# Reading an Arginine-Rich Surface: A Minibinder Against an RNA 2',3'-Cyclic Phosphodiesterase

The target is an RNA 2',3'-cyclic phosphodiesterase from Propionibacteriales, possibly only one domain of the full protein. Its sequence is notably rich in arginine, so charge deserves attention throughout.

Target sequence: MMRLFAAARLPHDVRAHVEARVAPLREALPDWRWVRPEQWHLTLAFFGEVDEPRVAELDRRISRAAGRHSPFSLRLGGLGAFGSARRATVLWVGIEGDRGAVRALTGSVAAGGRRTGIAMEERRYRPHVTLARHRTPVDLSGTDALGRDCTGPTWSVTDFVLVESRLGPQVEHLERARYRLGPA

The binder is a minibinder of 63 residues, built from three helices and a closing loop.

Starting design: MELTRKEWSEVLNKLAKELKKKPLSRAELRKLFAEIMGPKATDKFFDAQIDNLQDMGYAEYIV

The two are predicted to dock like this:
Amino acid sequence: MMRLFAAARLPHDVRAHVEARVAPLREALPDWRWVRPEQWHLTLAFFGEVDEPRVAELDRRISRAAGRHSPFSLRLGGLGAFGSARRATVLWVGIEGDRGAVRALTGSVAAGGRRTGIAMEERRYRPHVTLARHRTPVDLSGTDALGRDCTGPTWSVTDFVLVESRLGPQVEHLERARYRLGPA
Amino acid sequence: MELTRKEWSEVLNKLAKELKKKPLSRAELRKLFAEIMGPKATDKFFDAQIDNLQDMGYAEYIV
């Protein structure tokens, strides 16, 4: 059994932009668990636990799905939180730009998972990049954390990755495959 | 004491199944975790499972 998800990584210049914008927040929120900038990603689909014999089929179906989509443009939106401002457990930056294109890619990738026999979660897709987590709710309403402008550069999504999440006392992420999108 | 990957996955899947039914507080999840794990239910392992649930996309359902 392998725990797998599909994700698009952020380009170096986009990561640097976010890093610079959130640096004061990292200093103000030292007890939060900050995701390392090189690990920031846009999740496209969660496959969950996949039987190892099915991984090869999943890989083929996701590769075919990627080939059906052209590169598209995204940009960073504003900062937000899961929970509420008074009970925040996740700090994230939103995704703007060609939201229709990322939704279509996500749908195709999820369909590839379903055709492999994976019971895919039926959740509304909310594109975001997780920046930091806290294990208990924190009241951020008295700070300007959520008011910070992280709106930033536009970039082209040209590929995405299949990642294995190895569970344990510390979660490890291992890139298993990379898929280029089709021609423009 | 260490848990196997299979044990980590089984507990995680049970917690996620309950989160699919309705949002749960951290305290409610801790209680479920303790019921599943018995003597192995340490805060260290529970904190790691909260991290895993958040990574799976259940963060907005943990209230």
């Amino acid at each position: 059994m392998m725990r797998l998800f599909a994700a698009a990584r952020l380009p170096h210049d986009v990561r640097a932009h976010v890093e610079a914008r959130v640096a004061p927040l990292r200093e103000a929120l030292p007890d939060w668990r900050w995701v390392r900038p090189e690990q920031w990603h846009l999740t496209l689909a969660f496959f969950g636990e996949v039987d190892e014999p099915r991984v090869a089929e999943l890989d083929r179906r996701i590769s075919r799905a990627a080939g059906r989509h052209s590169p598209f443009s995204l940009r960073l939106g504003g900062l937000g939180a899961f929970g509420s401002a008074r009970r925040a457990t996740v700090l994230w930056v939103g995704i703007e730009g060609d939201r229709g294109a990322v939704r279509a890619l996500t749908g195709s990738v999820a369909a590839g998972g379903r055709r492999t026999g994976i019971a895919m979660e039926e959740r509304r897709y909310r594109p975001h990049v997780t920046l930091a987590r806290h294990r208990t709710p924190v009241d951020l309403s008295g700070t300007d954390a959520l008011g910070r402008d992280c709106t930033g550069p536009t970039w082209s999504v040209t590929d995405f990755v299949l990642v294995e999440s190895r569970l344990g006392p510390q979660v490890e992420h291992l890139e298993r495959a990379r898929y280029r999108l089709g021609p423009a | 004491m260490e848990l196997t990957r299979k044990e980590w996955s089984e507990v995680l899947n049970k917690l996620a199944k309950e989160l699919k039914k309705k949002p749960l507080s951290r305290a409610e999840l801790r209680k479920l975790f303790a019921e599943i794990m018995g003597p192995k239910a340490t805060d260290k392992f529970f904190d790691a499972q909260i991290d895993n649930l958040q990574d799976m996309g259940y963060a907005e359902y943990i209230v």

How this starting design sits on the target is uncertain, because the modelling gave it no dependable placement. No starting contacts can therefore be described. Each mutant below is compared with the working design, meaning the best design up to that point. Structures and effects on binding alike are a prediction model's reasonable estimates; nothing here was measured.

## 1. Asp55Thr

The mutation Asp55Thr, in helix 3, is predicted to be beneficial, and it was carried into the working design. With aspartate at this position the complex had no reliable pose, so the old contacts are unknown. In the mutant, the binder's Thr55 packed against the target's Arg133 and Val171. Threonine is small and has both a methyl and a hydroxyl group, which may suit a spot between an arginine and a valine.

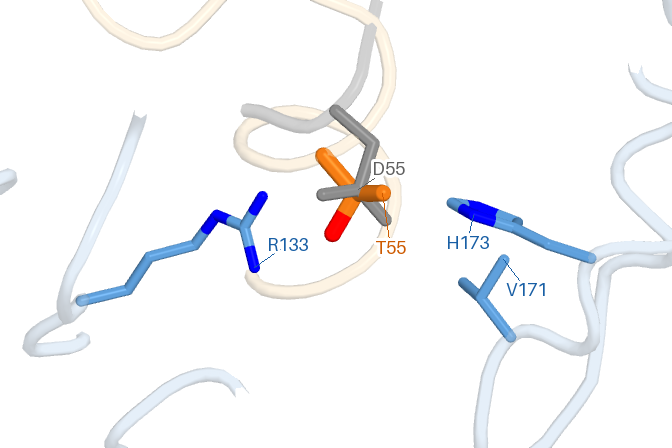
Close-up of Asp55Thr, with the old side chain in gray, the new one in orange and the target's Arg133, Val171 and His173 in blue. These views use one predicted model apiece and draw its polar contacts as dashes; the text goes by what most predictions agree on, which may be fewer bonds.

## 2. Arg5Leu

Replacing Arg5 of helix 1 with leucine is expected to reduce affinity greatly, so the working design kept its arginine. Arg5 had lain along the target's Arg166, a neighbor of like charge. The leucine mutant had no trustworthy pose. Removing a like charge might have been expected to help, so the contacts do not explain this result.

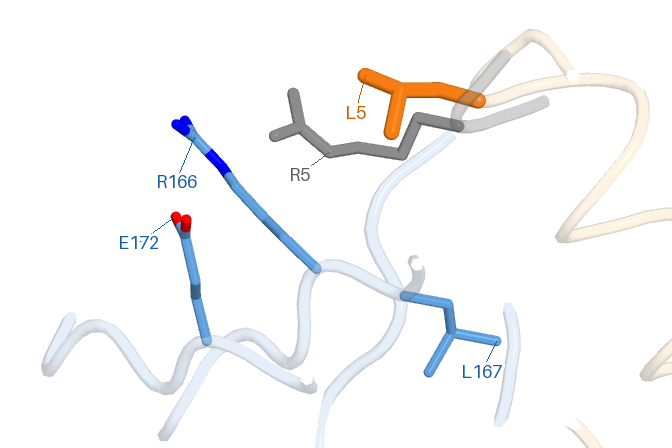
Close-up of Arg5Leu, with the mutant laid onto the earlier design's pose, near the target's Arg166, Leu167 and Glu172.

## 3. Arg26Thr + Gln54Ile

This mutant combined Arg26Thr in helix 2 with Gln54Ile in helix 3. It scored far below the working design, and neither mutation was kept. Before the change, the binder's Arg26 packed on the target's Thr136, while Gln54 packed on Arg133 and hydrogen-bonded to the backbone of His134. Afterward the model could not place the complex with confidence. Isoleucine's side chain cannot form the hydrogen bond that glutamine made, which may have contributed, but the pair does not show which mutation did the harm.

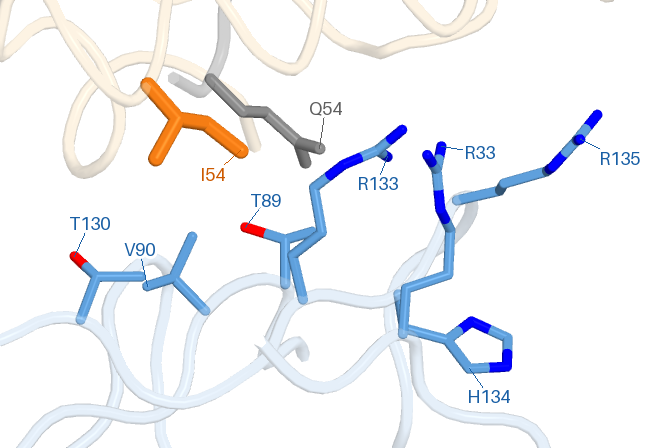
Close-up of Gln54Ile, with the target's Arg33, Thr89, Val90, Arg133, His134 and Arg135.

## 4. Ile50Ala

Shortening Ile50 to alanine, in helix 3, is predicted to be strongly deleterious, and isoleucine stayed in place. Its side chain had packed against the target's Arg135. For the alanine mutant, no confident arrangement was found. Alanine offers only a single methyl group, probably too little surface to cover the long arginine side chain.

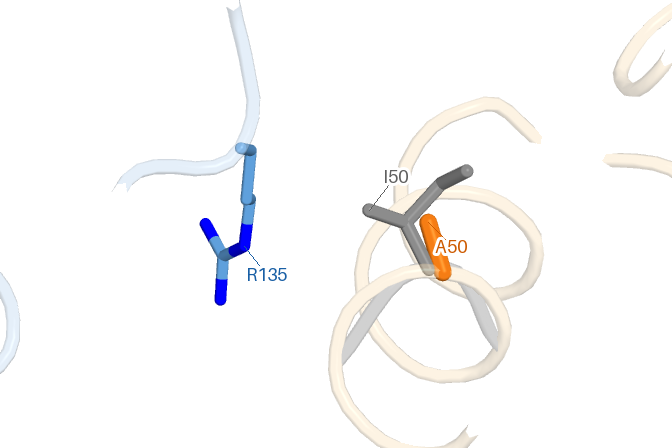
Close-up of Ile50Ala, with the mutant laid onto the earlier design's pose, beside the target's Arg135.

## 5. Asp51Glu

With Asp51 of helix 3 changed to glutamate, the mutant is predicted to bind worse than the working design, which retained aspartate. Asp51 had packed on the target's Arg33 and Arg135 and formed salt bridges with both. The mutant's pose was unreliable, so the fate of those bridges is unknown. Both residues are negatively charged, so charge cannot account for the difference; the extra length of glutamate may have fitted poorly in this setting.

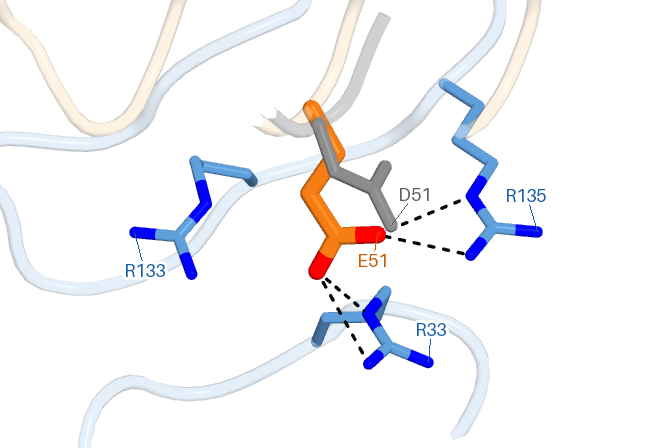
Close-up of Asp51Glu, with the target's Arg33, Arg133 and Arg135.

## 6. Trp8Ile + Thr55Asn

Here Trp8Ile in helix 1 was joined with Thr55Asn in helix 3. The mutant was far inferior by the score, and the working design kept both tryptophan and threonine. The binder's Trp8 had covered the target's Leu167, Gly168 and Pro169, and its Thr55 had touched Arg133 and Val171. No dependable pose remained. Losing the broad aromatic ring is a plausible cause, but the two mutations were not separated.

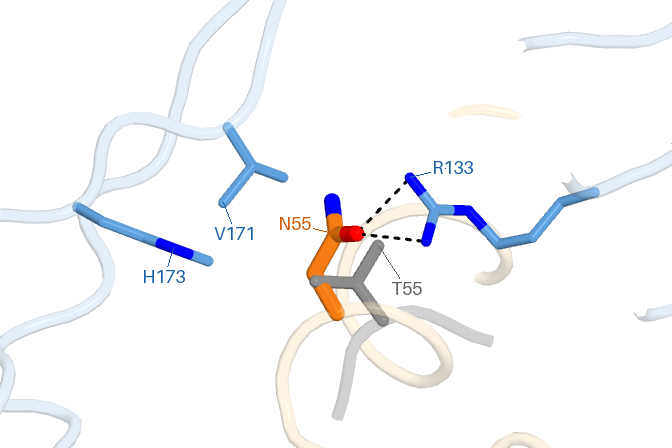
Close-up of Thr55Asn, with the target's Arg133, Val171 and His173.

## 7. Gln54Leu

Gln54Leu, a single mutation in helix 3, is expected to reduce affinity by a large margin; glutamine was retained. Gln54 had packed on the target's Arg133, and its side chain had hydrogen-bonded to the backbone of His134. Leucine is similar in size but cannot form hydrogen bonds through its side chain. That missing polarity is the likeliest reason the model lost its confident placement.

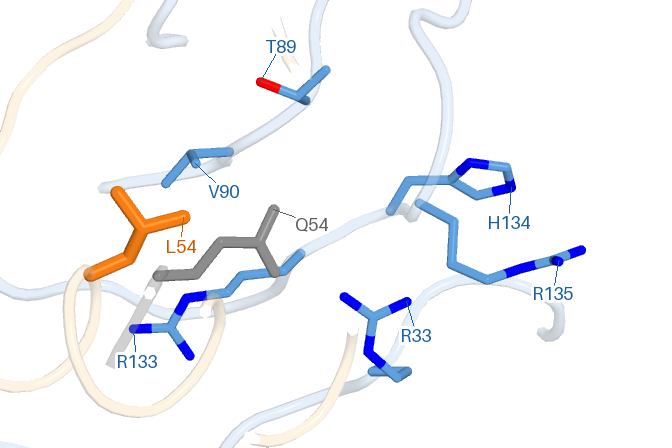
Close-up of Gln54Leu, with the target's Arg33, Thr89, Val90, Arg133, His134 and Arg135.

## 8. Trp8Leu

The mutant with leucine in place of Trp8, in helix 1, is predicted to bind far worse, and the tryptophan remained. In the working design its ring lay over the target's Leu167, Gly168 and Pro169. Once it was replaced, the complex had no well-defined pose. Leucine is also hydrophobic, so hydrophobicity alone seems insufficient; the wide, flat aromatic surface is probably what mattered.

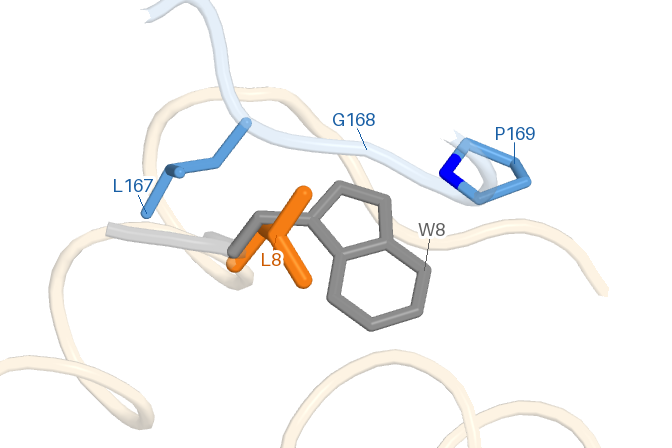
Close-up of Trp8Leu, with the mutant laid onto the earlier design's pose, near the target's Leu167, Gly168 and Pro169.

## 9. Gly57Glu

Gly57Glu, in the loop after helix 3, scored below the working design, which kept glycine. Gly57 had made only slight contact with the target's Phe46, and the glutamate mutant gave no reliable pose. So small a contact does not explain the loss. A larger, charged side chain may simply have been hard to fit beside a phenylalanine.

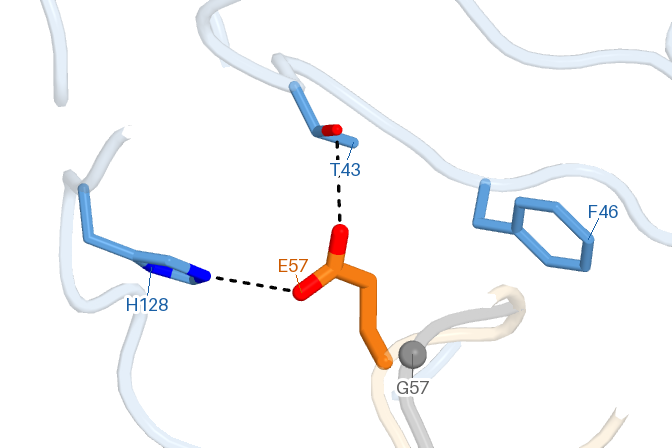
Close-up of Gly57Glu, with the target's Thr43, Phe46 and His128.

## 10. Leu12Gln

Changing Leu12 of helix 1 to glutamine is predicted to be highly deleterious, so leucine was kept. Leu12 had packed on the target's Leu167, one hydrophobic side chain against another. The mutant could not be placed confidently. Glutamine is of similar length but polar, and it probably makes a poor partner for leucine.

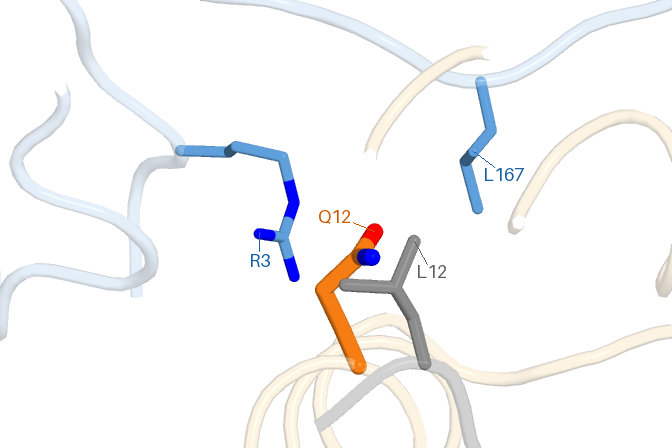
Close-up of Leu12Gln, with the target's Arg3 and Leu167.

## 11. Arg5Lys + Leu12Ala

This mutant carried two mutations in helix 1, Arg5Lys and Leu12Ala. It is expected to bind much more weakly than the working design, which took up neither. The binder's Arg5 had packed on the target's Arg166 despite the like charge, and Leu12 had packed on Leu167. Neither contact could be traced in the mutant, whose pose was uncertain. Alanine's smaller hydrophobic surface may have contributed, but the effects of the two mutations cannot be divided.

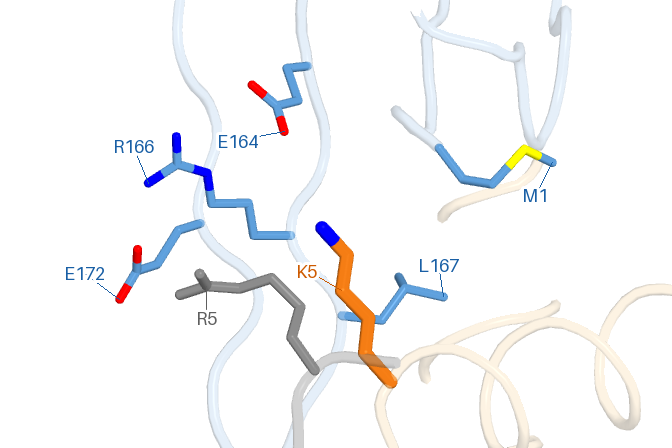
Close-up of Arg5Lys, with the target's Met1, Glu164, Arg166, Leu167 and Glu172.

## 12. Met56Gln + Ala59Gly

Met56Gln, in helix 3, was paired with Ala59Gly, in the loop. The mutant was far superior by the score, and both mutations entered the working design. Met56 had packed on the target's Arg3, Ser165 and Leu167; Gln56 still packed on Arg3 and Leu167 and gained a hydrogen bond to Ser165. Position 59 lay only lightly against Thr89 and Val90 before and after. Elsewhere, the binder's Ser9 gained a hydrogen bond to Arg3, and the Gln54 side chain gained one to the backbone of Thr89. Glutamine's polarity probably suits this mixed patch, though the share owed to each mutation is unknown.

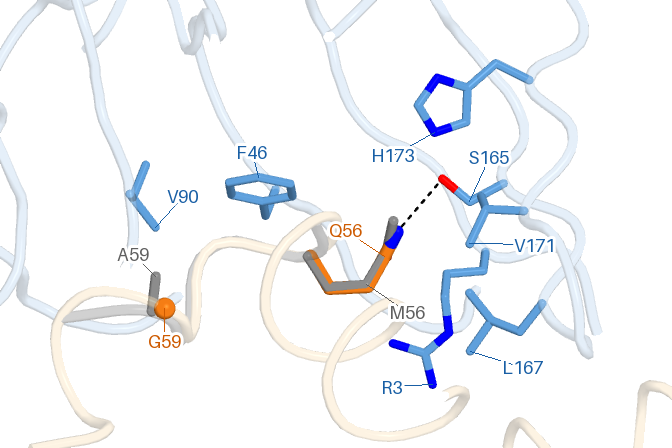
Close-up of Met56Gln + Ala59Gly, with the target's Arg3, Phe46, Val90, Ser165, Leu167, Val171 and His173.

## 13. Asp51Glu

In the new background, Asp51Glu is predicted to be beneficial, and Glu51 joined the working design. Asp51 had bridged the target's Arg33 and Arg135. Glu51 kept the salt bridge and packing with Arg33 but gave up Arg135. Around it, the binder's Asn52 gained packing on Val171, Gln54 on Val90 and Thr55 on Arg133, while Gln54 lost a hydrogen bond to Arg33. The same mutation had scored worse before Gln56 and Gly59 were present, so its effect appears to depend on its surroundings. The added neighboring contacts may explain the gain.

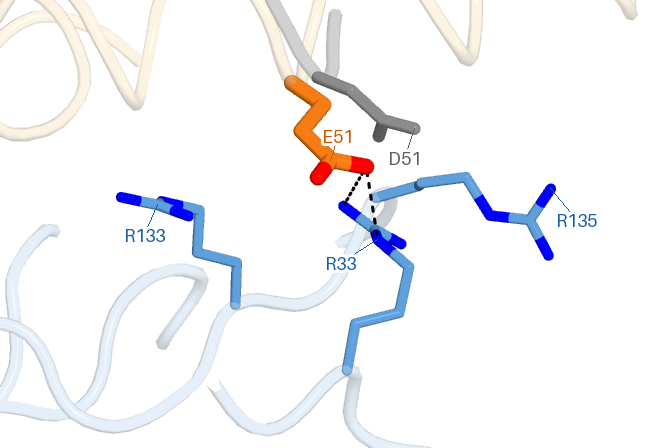
Close-up of Asp51Glu in the later background, with the target's Arg33, Arg133 and Arg135.

## 14. Tyr58Lys

Swapping Tyr58 in the loop for lysine is expected to reduce affinity greatly, and tyrosine was retained. Tyr58 had hydrogen-bonded to the target's Glu121 and packed on both Glu121 and Arg123. The lysine mutant had no convincing pose. Lysine could in principle attract the glutamate, but it lacks the aromatic ring and would bring a like charge toward Arg123, a probable disadvantage.

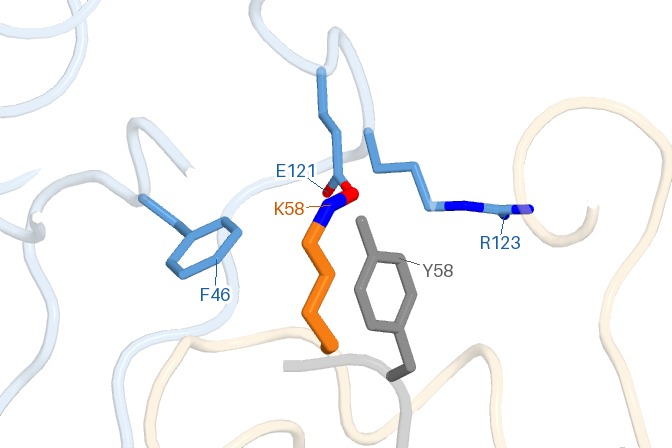
Close-up of Tyr58Lys, with the target's Phe46, Glu121 and Arg123.

## 15. Asn52Tyr

Asn52Tyr, in helix 3, scored far below the working design, so asparagine stayed. This time the pose remained confident. Tyr52 kept the packing on the target's Leu167 and Val171 and the hydrogen bond to the backbone of Gly168, and it added packing on Gly168. The binder's Leu12 also gained contact with Arg3. However, Trp8 and Ala48 both lost their packing on Pro169, and Ser9 lost its hydrogen bond to Arg3. The bulkier tyrosine may have disturbed its neighbors, costing more than it added.

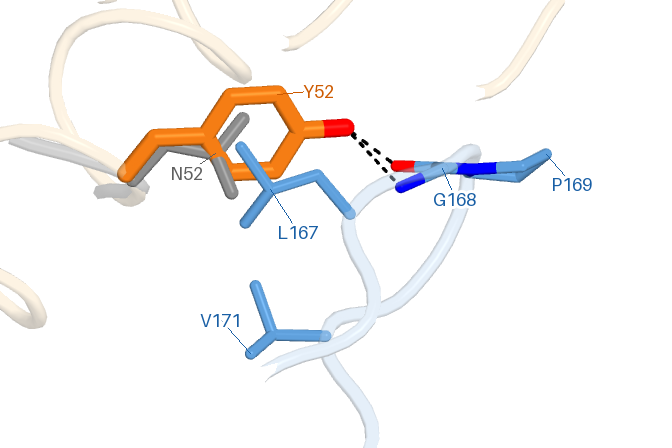
Close-up of Asn52Tyr, with the target's Leu167, Gly168, Pro169 and Val171.

## 16. Thr55Asp

Returning position 55 in helix 3 to aspartate is predicted to be neutral, and the working design continued with threonine. Thr55 had packed on the target's Arg133 and Val171. Asp55 formed a salt bridge with Arg133, still packed on Val171 and hydrogen-bonded to His173. Gln56 gained a hydrogen bond to Arg3, and the backbone of Val63 gained one to Arg87, while Asn52 lost its packing on Val171. The new polar contacts may have been offset by losses, including the cost of stripping water from a charged group.

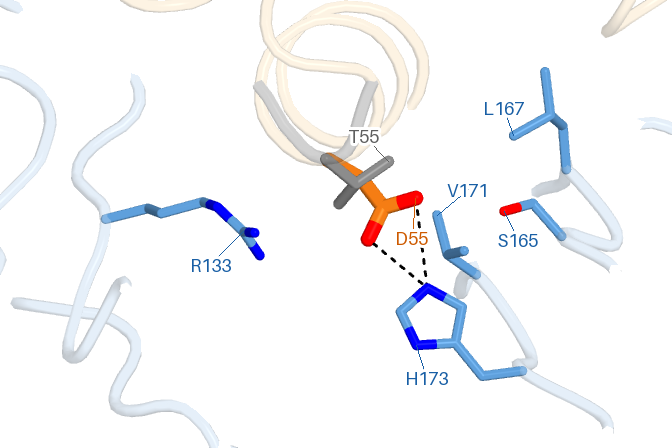
Close-up of Thr55Asp, with the target's Arg133, Ser165, Leu167, Val171 and His173.

## 17. Ile50Val

The mutant with valine in place of Ile50, in helix 3, scored level with the working design, in which isoleucine was left unchanged. Both side chains packed on the target's Arg135. Valine is only one carbon smaller and is also branched, so it probably covers the arginine nearly as well, whereas alanine had fared far worse.

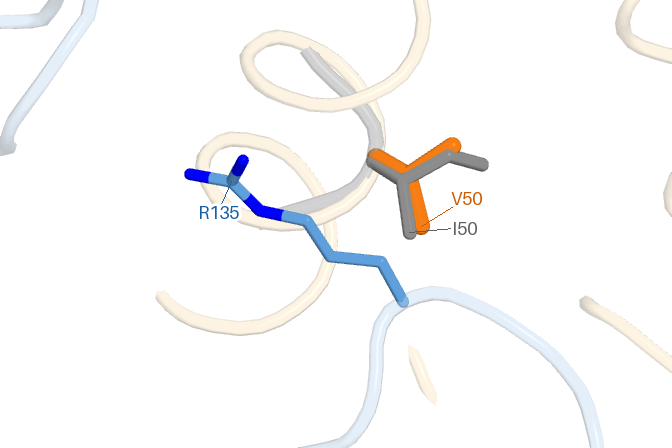
Close-up of Ile50Val, with the target's Arg135.

## 18. Gln54Leu

Gln54Leu, tried again in the improved background, is predicted to be severely deleterious, and glutamine was kept. By now the Gln54 side chain hydrogen-bonded to the backbone of both Thr89 and His134 in the target, and it packed on Val90 and Arg133. The leucine mutant again lacked a dependable pose. As before, the probable reason is that leucine cannot replace the hydrogen bonds.

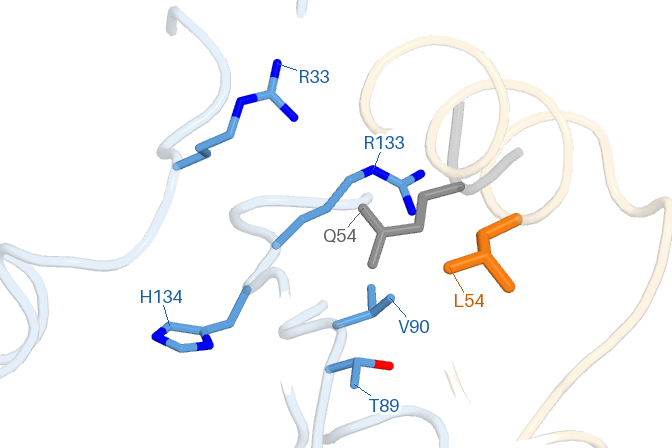
Close-up of Gln54Leu in the later background, with the target's Arg33, Thr89, Val90, Arg133 and His134.

## The final design

The best design overall was the mutant from trial 13. It differs from the starting design by Asp51Glu, Asp55Thr, Met56Gln and Ala59Gly.

Final design: MELTRKEWSEVLNKLAKELKKKPLSRAELRKLFAEIMGPKATDKFFDAQIENLQTQGYGEYIV

It is predicted to bind far better than the starting design, and its modelled pose is confident. Helix 1 covers the target's Leu167 to Pro169 stretch, helix 3 runs along the arginine-rich strands, and the loop reaches Glu121, Arg123 and Arg126.

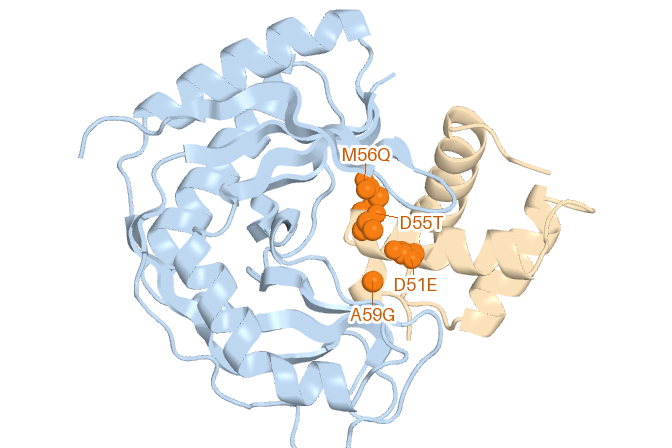
The whole final complex, with the target in pale blue, the binder in pale orange and the side chains that differ from the start shown as orange spheres.

## What this target wants from a binder

The predictions favor a hydrophobic anchor on helix 1. Position 8 calls for tryptophan over the target's Leu167, Gly168 and Pro169, since leucine was not enough. Position 12 calls for leucine against Leu167; glutamine did poorly, and alanine also failed, though only alongside Arg5Lys. Arginine is favored at position 5, for reasons the contacts leave unclear.

Helix 3 needs a more varied set. Position 54 favors glutamine, whose side chain reaches the target's backbone at Thr89 and His134; leucine failed in two backgrounds. Position 50 wants a branched aliphatic residue on Arg135, either isoleucine or valine, but not alanine. Position 51 wants a negative charge facing Arg33, with the better length depending on the background. Asparagine is preferred over bulky tyrosine at position 52. Position 55 accepted threonine or aspartate equally in the later background. Glutamine at position 56 suits the patch of Arg3, Ser165 and Leu167, though it was tested only together with Ala59Gly.

In the loop, the predictions favor tyrosine at position 58, beside Glu121 and Arg123, and glycine rather than glutamate at position 57. The binder's Lys20 and Glu60 form modelled salt bridges with the target's Glu121 and Arg126, but neither position was varied, so their importance remains untested.

Above all, the predictions advise against trading a hydrogen-bonding side chain for a greasy one of similar size, trimming hydrophobic anchors, or judging a mutation by its own contacts alone. Asn52Tyr kept its contacts and still scored far lower, and Asp51Glu changed from harmful to helpful as its surroundings changed.